# A nanobody against a DUF1566 protein

Let's begin with an aspartate. It sits in a loop of our target, a DUF1566 domain-containing protein from Polaromonas sp. CF318, and it brings a negative charge to the edge of a hydrophobic patch. Every structure and outcome here is computed rather than measured.

Here is the target: MTAPAYNFNGRWGEYDQNVIGAQSRTDGVANTIAMAEAGSEIALKVLHLDFDGLKDLFIPSQTQLQHAYAVAPECFEKTGWYWSSTQGSRYNAFVQHFEYGCSDWLLKASEFRVRAFRAIPL

And here is the starting nanobody: QVQLQESGGGLVQAGGSLRVSCAASGRTDDILVVAWFRQAPGKEREFLAAMVKTIYTKYGDSVRGRFTISRDYAKNSVDLQLDGLRPEDTAVYYCAASLSVRGFLRPERYDYWGQGTQVTVSS

Modelled complex:
Amino acid sequence: MTAPAYNFNGRWGEYDQNVIGAQSRTDGVANTIAMAEAGSEIALKVLHLDFDGLKDLFIPSQTQLQHAYAVAPECFEKTGWYWSSTQGSRYNAFVQHFEYGCSDWLLKASEFRVRAFRAIPL
Amino acid sequence: QVQLQESGGGLVQAGGSLRVSCAASGRTDDILVVAWFRQAPGKEREFLAAMVKTIYTKYGDSVRGRFTISRDYAKNSVDLQLDGLRPEDTAVYYCAASLSVRGFLRPERYDYWGQGTQVTVSS
Repeated sequence: MTAPAYNFNGRWGEYDQNVIGAQSRTDGVANTIAMAEAGSEIALKVLHLDFDGLKDLFIPSQTQLQHAYAVAPECFEKTGWYWSSTQGSRYNAFVQHFEYGCSDWLLKASEFRVRAFRAIPL
Repeated sequence: QVQLQESGGGLVQAGGSLRVSCAASGRTDDILVVAWFRQAPGKEREFLAAMVKTIYTKYGDSVRGRFTISRDYAKNSVDLQLDGLRPEDTAVYYCAASLSVRGFLRPERYDYWGQGTQVTVSS
């Protein structure tokens, strides 16, 4: 589930910083919280977003982004990489491209686009 | 600018249950984390549980499976249900709130604290 079409750029985290708890390929909420707890710029920003009462936002996991490509690619910018909340290592995290569906694991200190998704409240 | 008030403490027999509640007032829209800690005499404050906004909960290892954090929308409170209580659970239970998720397991990262509510578990 995505938020309104708002994109921003930011770093996933600092280079050479392992974020314990941000390894899930499926749970973007848990990953985002772990990222924010560790000081991630993009995670902190997403958790502060409020679009006229639309809040409880998170950074999608690897599988959540891949699903978005499969079902609604037209809702995303075709150029540039989108960050997921899925960390691959202390150095890289998963990114998705929406033109042809390419993906990669890129350096976490790089600035890439973030598109927040909406969580269901507990 | 945020005020927290705990309630629901008391005396309970071992094996019993108790529910503590944390009501927040003041400028509450910016609160990102509400957490429960406890402190027994002579010990450091211990993380028990946290609620991040309405979407995520985290538990300390010592209480996982016995304590449950939840939001009571009718009371507009963050509650901690204490089940299976033992004498070693005797402590002052504190509610804390933060405007940031960063470091939310550590008590020194919280700027707003309640005065605490005593929970005493008799054998």

Numbering is sequential along each chain, with no antibody scheme. Our aspartate is target D56, and it hydrogen bonds to T54 in the binder's CDR2 loop. Nearby, binder V52, I55 and Y56 cover target V29, A30 and I33, while CDR1 meets target H48 and CDR3 lies along the target's helices. At each step we change the baseline, meaning the best design so far.

## CDR2 and the hydrophobic patch

If the binder is given I55M, it is predicted to bind the target better. The isoleucine rests against target V29, D56 and A119. Methionine keeps these neighbors and adds L57, so its longer, more flexible chain may fill the space better. Meanwhile, binder D29 gains a salt bridge to target K55, and binder T54 a backbone hydrogen bond to target D56, although binder Y73 lets go of target L122 and binder F104 of target I33. We keep M55.

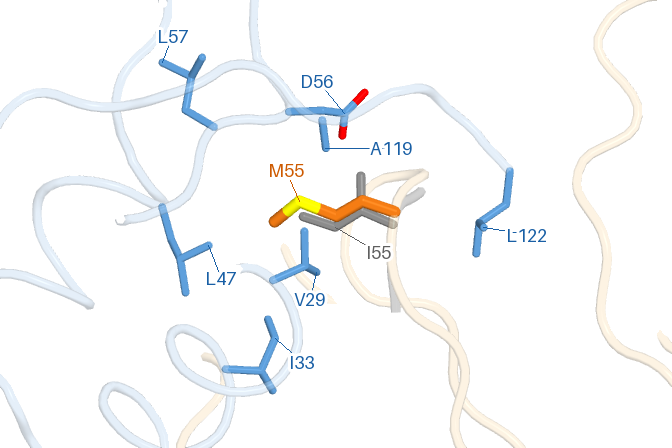
Here is I55M among target V29, I33, L47, D56, L57, A119 and L122, with the old side chain gray, the new one orange and the target's residues blue. In every panel, a dashed line is a polar contact in that particular model; the text counts only contacts that most of the models share.

## CDR3 along the helices

If L99N goes ahead, we expect the baseline to be matched as a binder. Leucine and asparagine alike only graze target H48, which may be why polarity matters so little. Binder V101 picks up target L47, and the salt bridge from binder D29 disappears. We stay with leucine.

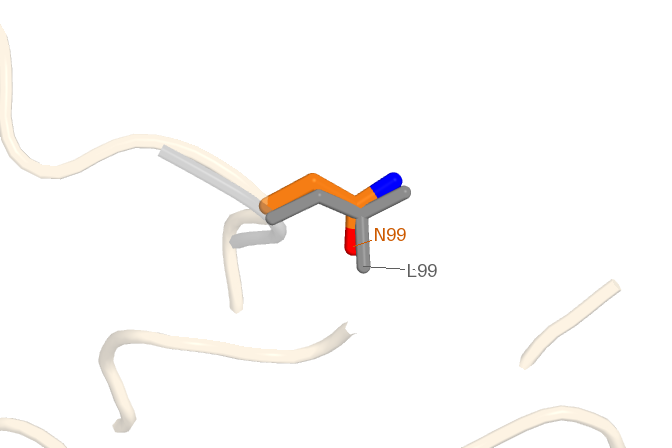
This is L99N, with no target residue near enough to draw.

Relative to the baseline, the variant with R102P and R106D is predicted to bind better. Binder R102 only brushes target residues A36 through G39, and proline brushes just E37. Position 106 has no lasting contact either way. Binder V101 gains packing against target E37, but binder D29, Y56 and F104 lose contacts, so the interface offers no clear explanation. Proline might stiffen the loop, or the drop in positive charge might help; we cannot credit either change alone. Both carry forward.

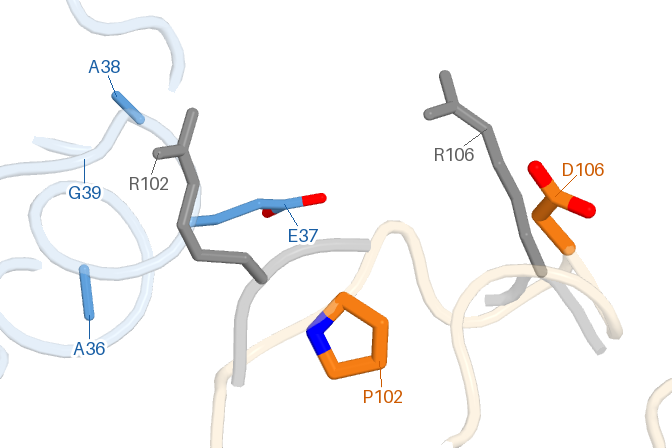
We see R102P and R106D with target A36, E37, A38 and G39.

## CDR1 and CDR2

According to the prediction, the variant with L32F and Y56F binds far worse than the baseline. Binder L32, in CDR1, lies against target L47 and H48, and binder Y56 against target I33. With the phenylalanines, the binder cannot be placed reliably, so we have no new contacts to read. Extra bulk at 32, the missing hydroxyl at 56, or both could be responsible. We keep neither.

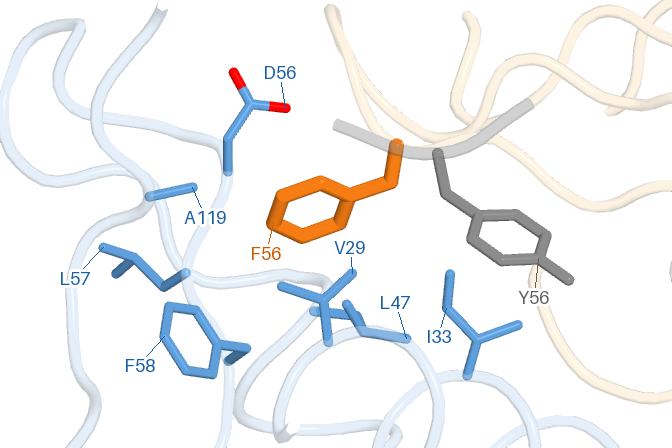
Here is Y56F with target V29, I33, L47, D56, L57, F58 and A119.

With Y56L in place, the target is predicted to be engaged less well than by the baseline. Where tyrosine meets target I33, leucine meets V29 and D56, and the whole binder shifts. New contacts form, including binder M55 with target P121, but binder V52 leaves target I33, M55 leaves target V29, and binder L99 loses a backbone hydrogen bond to target H48. The tyrosine seems to help set the binder's position, and it stays.

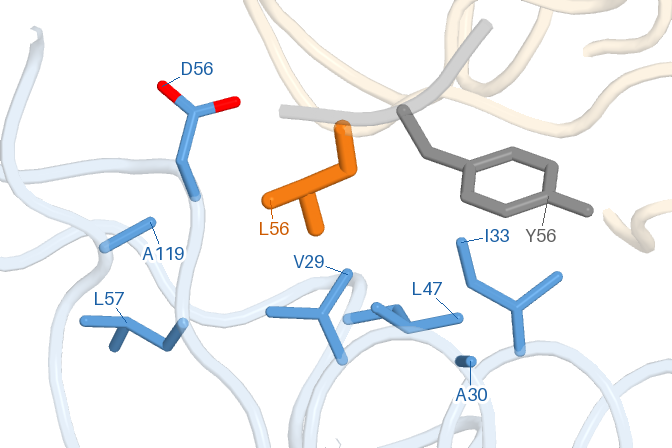
Y56L appears among target V29, A30, I33, L47, D56, L57 and A119.

If we give the binder D30E, it is expected to bind no differently. Either acid at this CDR1 position only skims target H48, so the added length finds nothing new. The baseline stands.

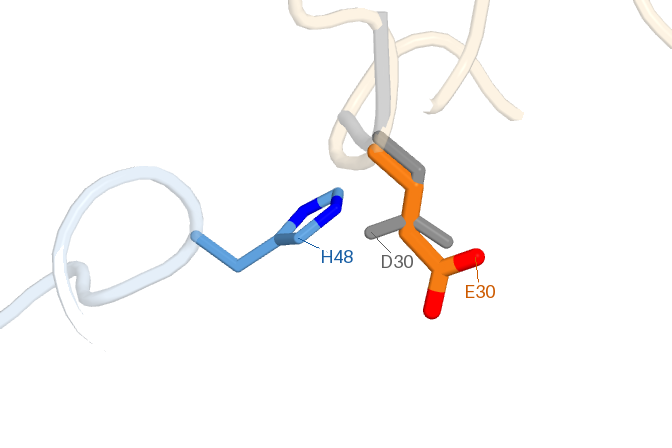
This is D30E beside target H48.

If K53F goes ahead, the baseline is expected to be the better binder by far. In CDR2, K53 hydrogen bonds to the target's backbone at L47 and K55. A phenyl ring cannot donate such bonds, and no dependable arrangement of the complex emerges. We keep the lysine.

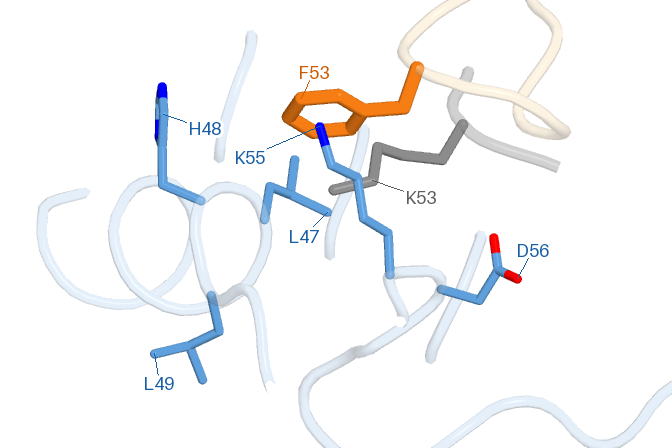
We see K53F with target L47, H48, L49, K55 and D56.

Relative to the baseline, K53I is predicted to bind far worse. Again the binder has no convincing placement, and again we drop the change. An aromatic and a branched hydrophobe fare alike, which suggests that this site needs lysine's long reach and its amino group, a natural partner for backbone carbonyls.

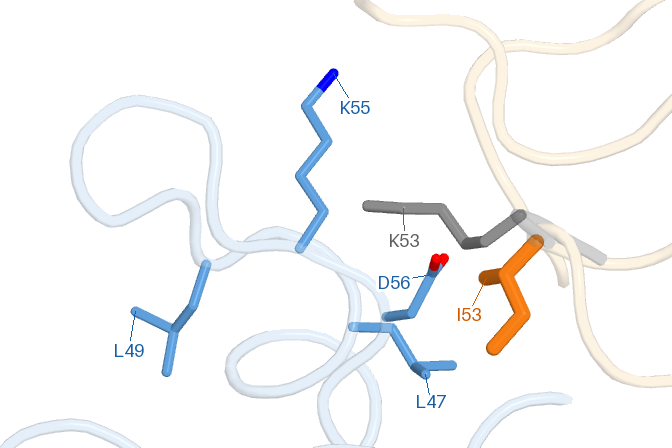
Here is K53I with target L47, L49, K55 and D56.

According to the prediction, the D29E variant binds no differently from the baseline. By now binder D29 only grazes target K55, and glutamate makes no steady contact at all. The longer acid does not restore the salt bridge, and aspartate stays.

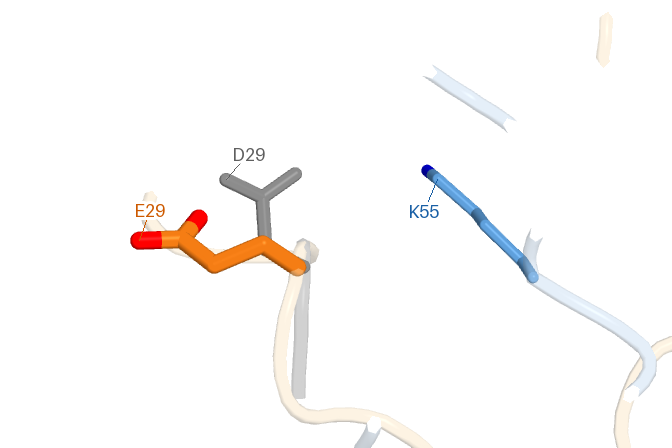
D29E appears with target K55.

With T57A in place, the target is predicted to be engaged better than by the baseline. Threonine and alanine at this CDR2 position both barely reach target L122. The difference shows up in the framework, where binder Y73 now leans on target K55 and hydrogen bonds to target D56. Perhaps the smaller side chain lets that region settle closer. A57 joins the baseline.

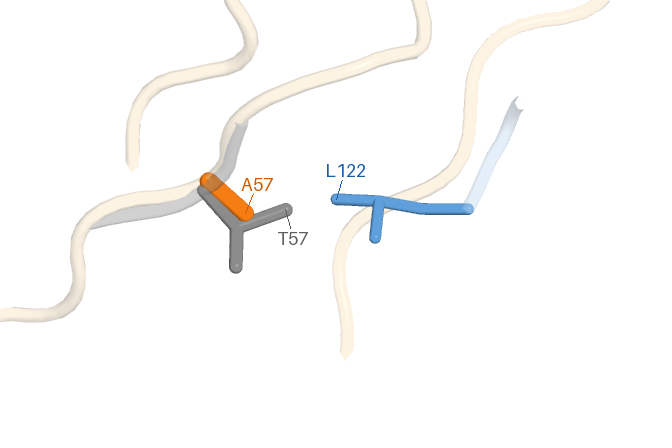
This is T57A near target L122.

## CDR3 and the rim of the site

If the binder is given S100Y, it is predicted to bind worse. Serine makes only glancing contact with target L44, and so does tyrosine, so the contacts don't explain the result. The large ring may simply be awkward for the loop. Serine stays.

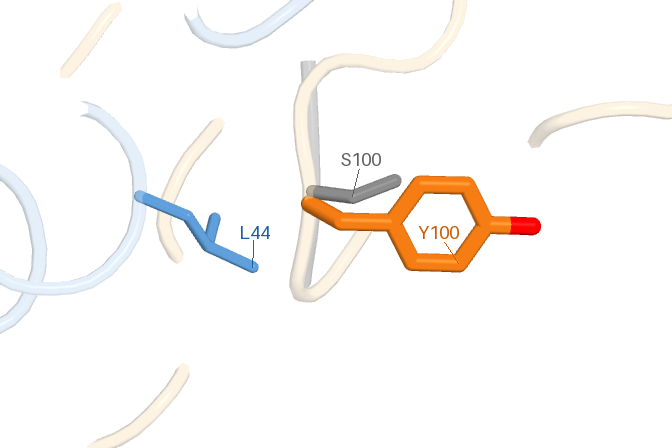
We see S100Y with target L44.

If G103K goes ahead, we expect the baseline to be outperformed. Glycine, with no side chain, hardly reaches target E37. Lysine forms a salt bridge with it, and that pairing of opposite charges is the likely source of the gain. We carry K103 forward.

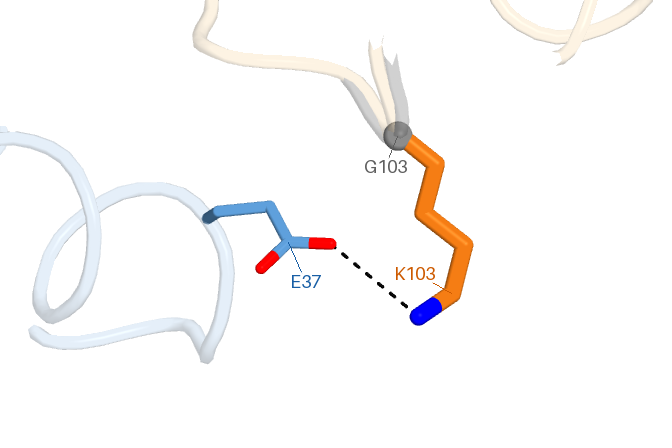
Here is G103K with target E37.

Relative to the baseline, P107S is expected to bind about the same. Neither residue holds a contact with the target, and proline's rigidity seems unimportant at this point in the loop. We leave it as it is.

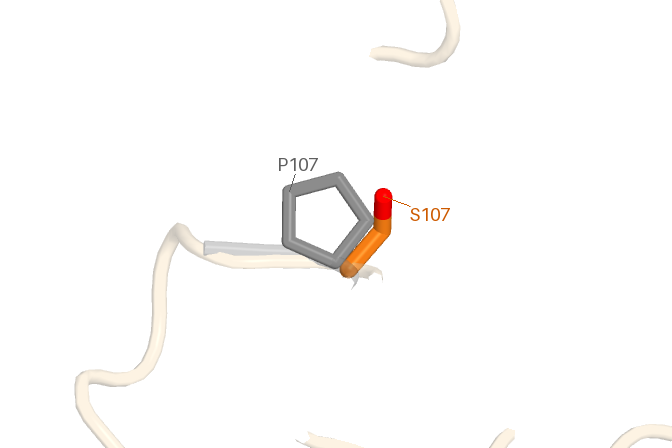
This is P107S, with no target residue close enough to show.

According to the prediction, the F104Y variant binds worse than the baseline. Binder F104 currently sits against target I33, whereas tyrosine only brushes it, and binder Y56 also loses its contact with target A30. A hydroxyl may be hard to accommodate on this hydrophobic surface. We retain phenylalanine.

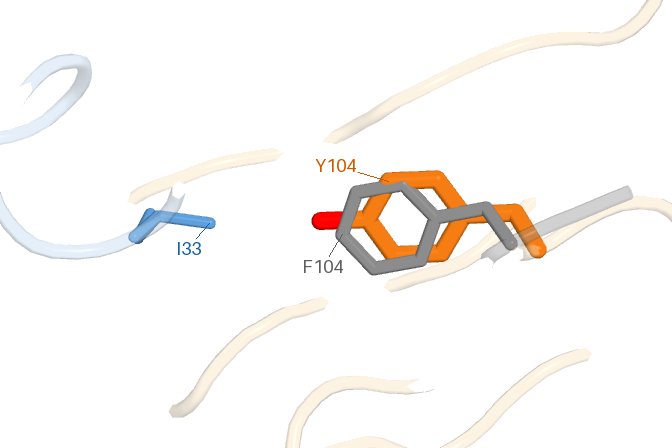
F104Y appears beside target I33.

With D30Y and P102A in place, the target is predicted to be engaged far less well than by the baseline. The light touches of binder D30 on target H48 and binder P102 on target E37 both vanish. Binder T54 and V101 gain some packing, but binder L32 leaves target L47, and binder Y73 loses its hold on target K55 and D56. A bulkier CDR1 or a looser CDR3 could be the cause; this step cannot separate them. We discard both changes.

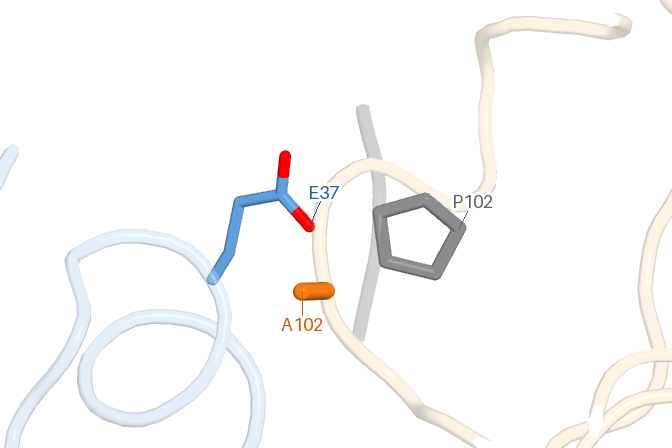
We see P102A with target E37.

If the binder is given L99N and L105G, it is expected to bind no differently. Binder position 99 makes a backbone hydrogen bond to target H48 with either side chain, and position 105 has no stable contact before or after. Neither change is kept.

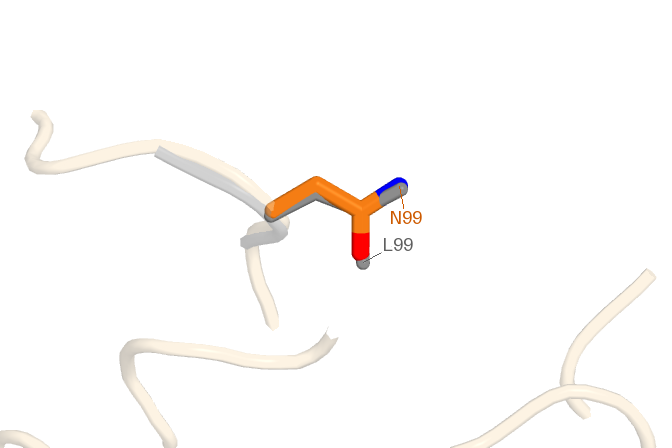
Here is L99N, with no target residue within drawing range.

## The whole interface

Our best design carries I55M, T57A, R102P, G103K and R106D. It is predicted to bind far better than the starting nanobody, and its interface is modelled with confidence.

Its sequence is: QVQLQESGGGLVQAGGSLRVSCAASGRTDDILVVAWFRQAPGKEREFLAAMVKTMYAKYGDSVRGRFTISRDYAKNSVDLQLDGLRPEDTAVYYCAASLSVPKFLDPERYDYWGQGTQVTVSS

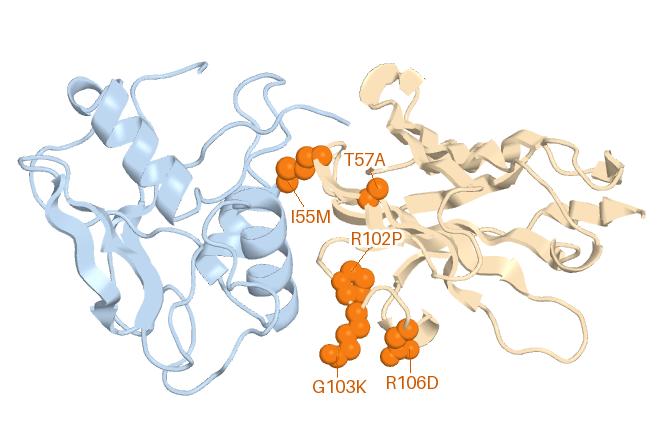
The final complex shows the target in pale blue and the binder in pale orange, with side chains that differ from the start as orange spheres.

So what does this target want? The predictions favor a CDR2 that combines polar anchors with hydrophobic cover. Binder K53 reaches the target's backbone, and binder T54 bonds to target D56, our opening aspartate. A flexible methionine at 55 extends to target L57, while valine at 52 and tyrosine at 56 cover target I33. A small alanine at 57 is favored too, possibly because it helps framework Y73 engage that same aspartate.

In CDR3, the predictions favor a positive charge at 103 facing target E37, a nonpolar ring at 104 against target I33, and proline at 102 together with aspartate at 106. In CDR1, leucine at 32 covers target L47 and H48. Binder positions 29 and 30 accept either acid, and 99, 105 and 107 tolerate the changes tried.

The predictions argue against hydrophobic replacements at binder position 53, leucine at 56, and tyrosine at 100 or 104. They also strongly disfavor L32F with Y56F, and D30Y with P102A, though we can judge those changes only as pairs.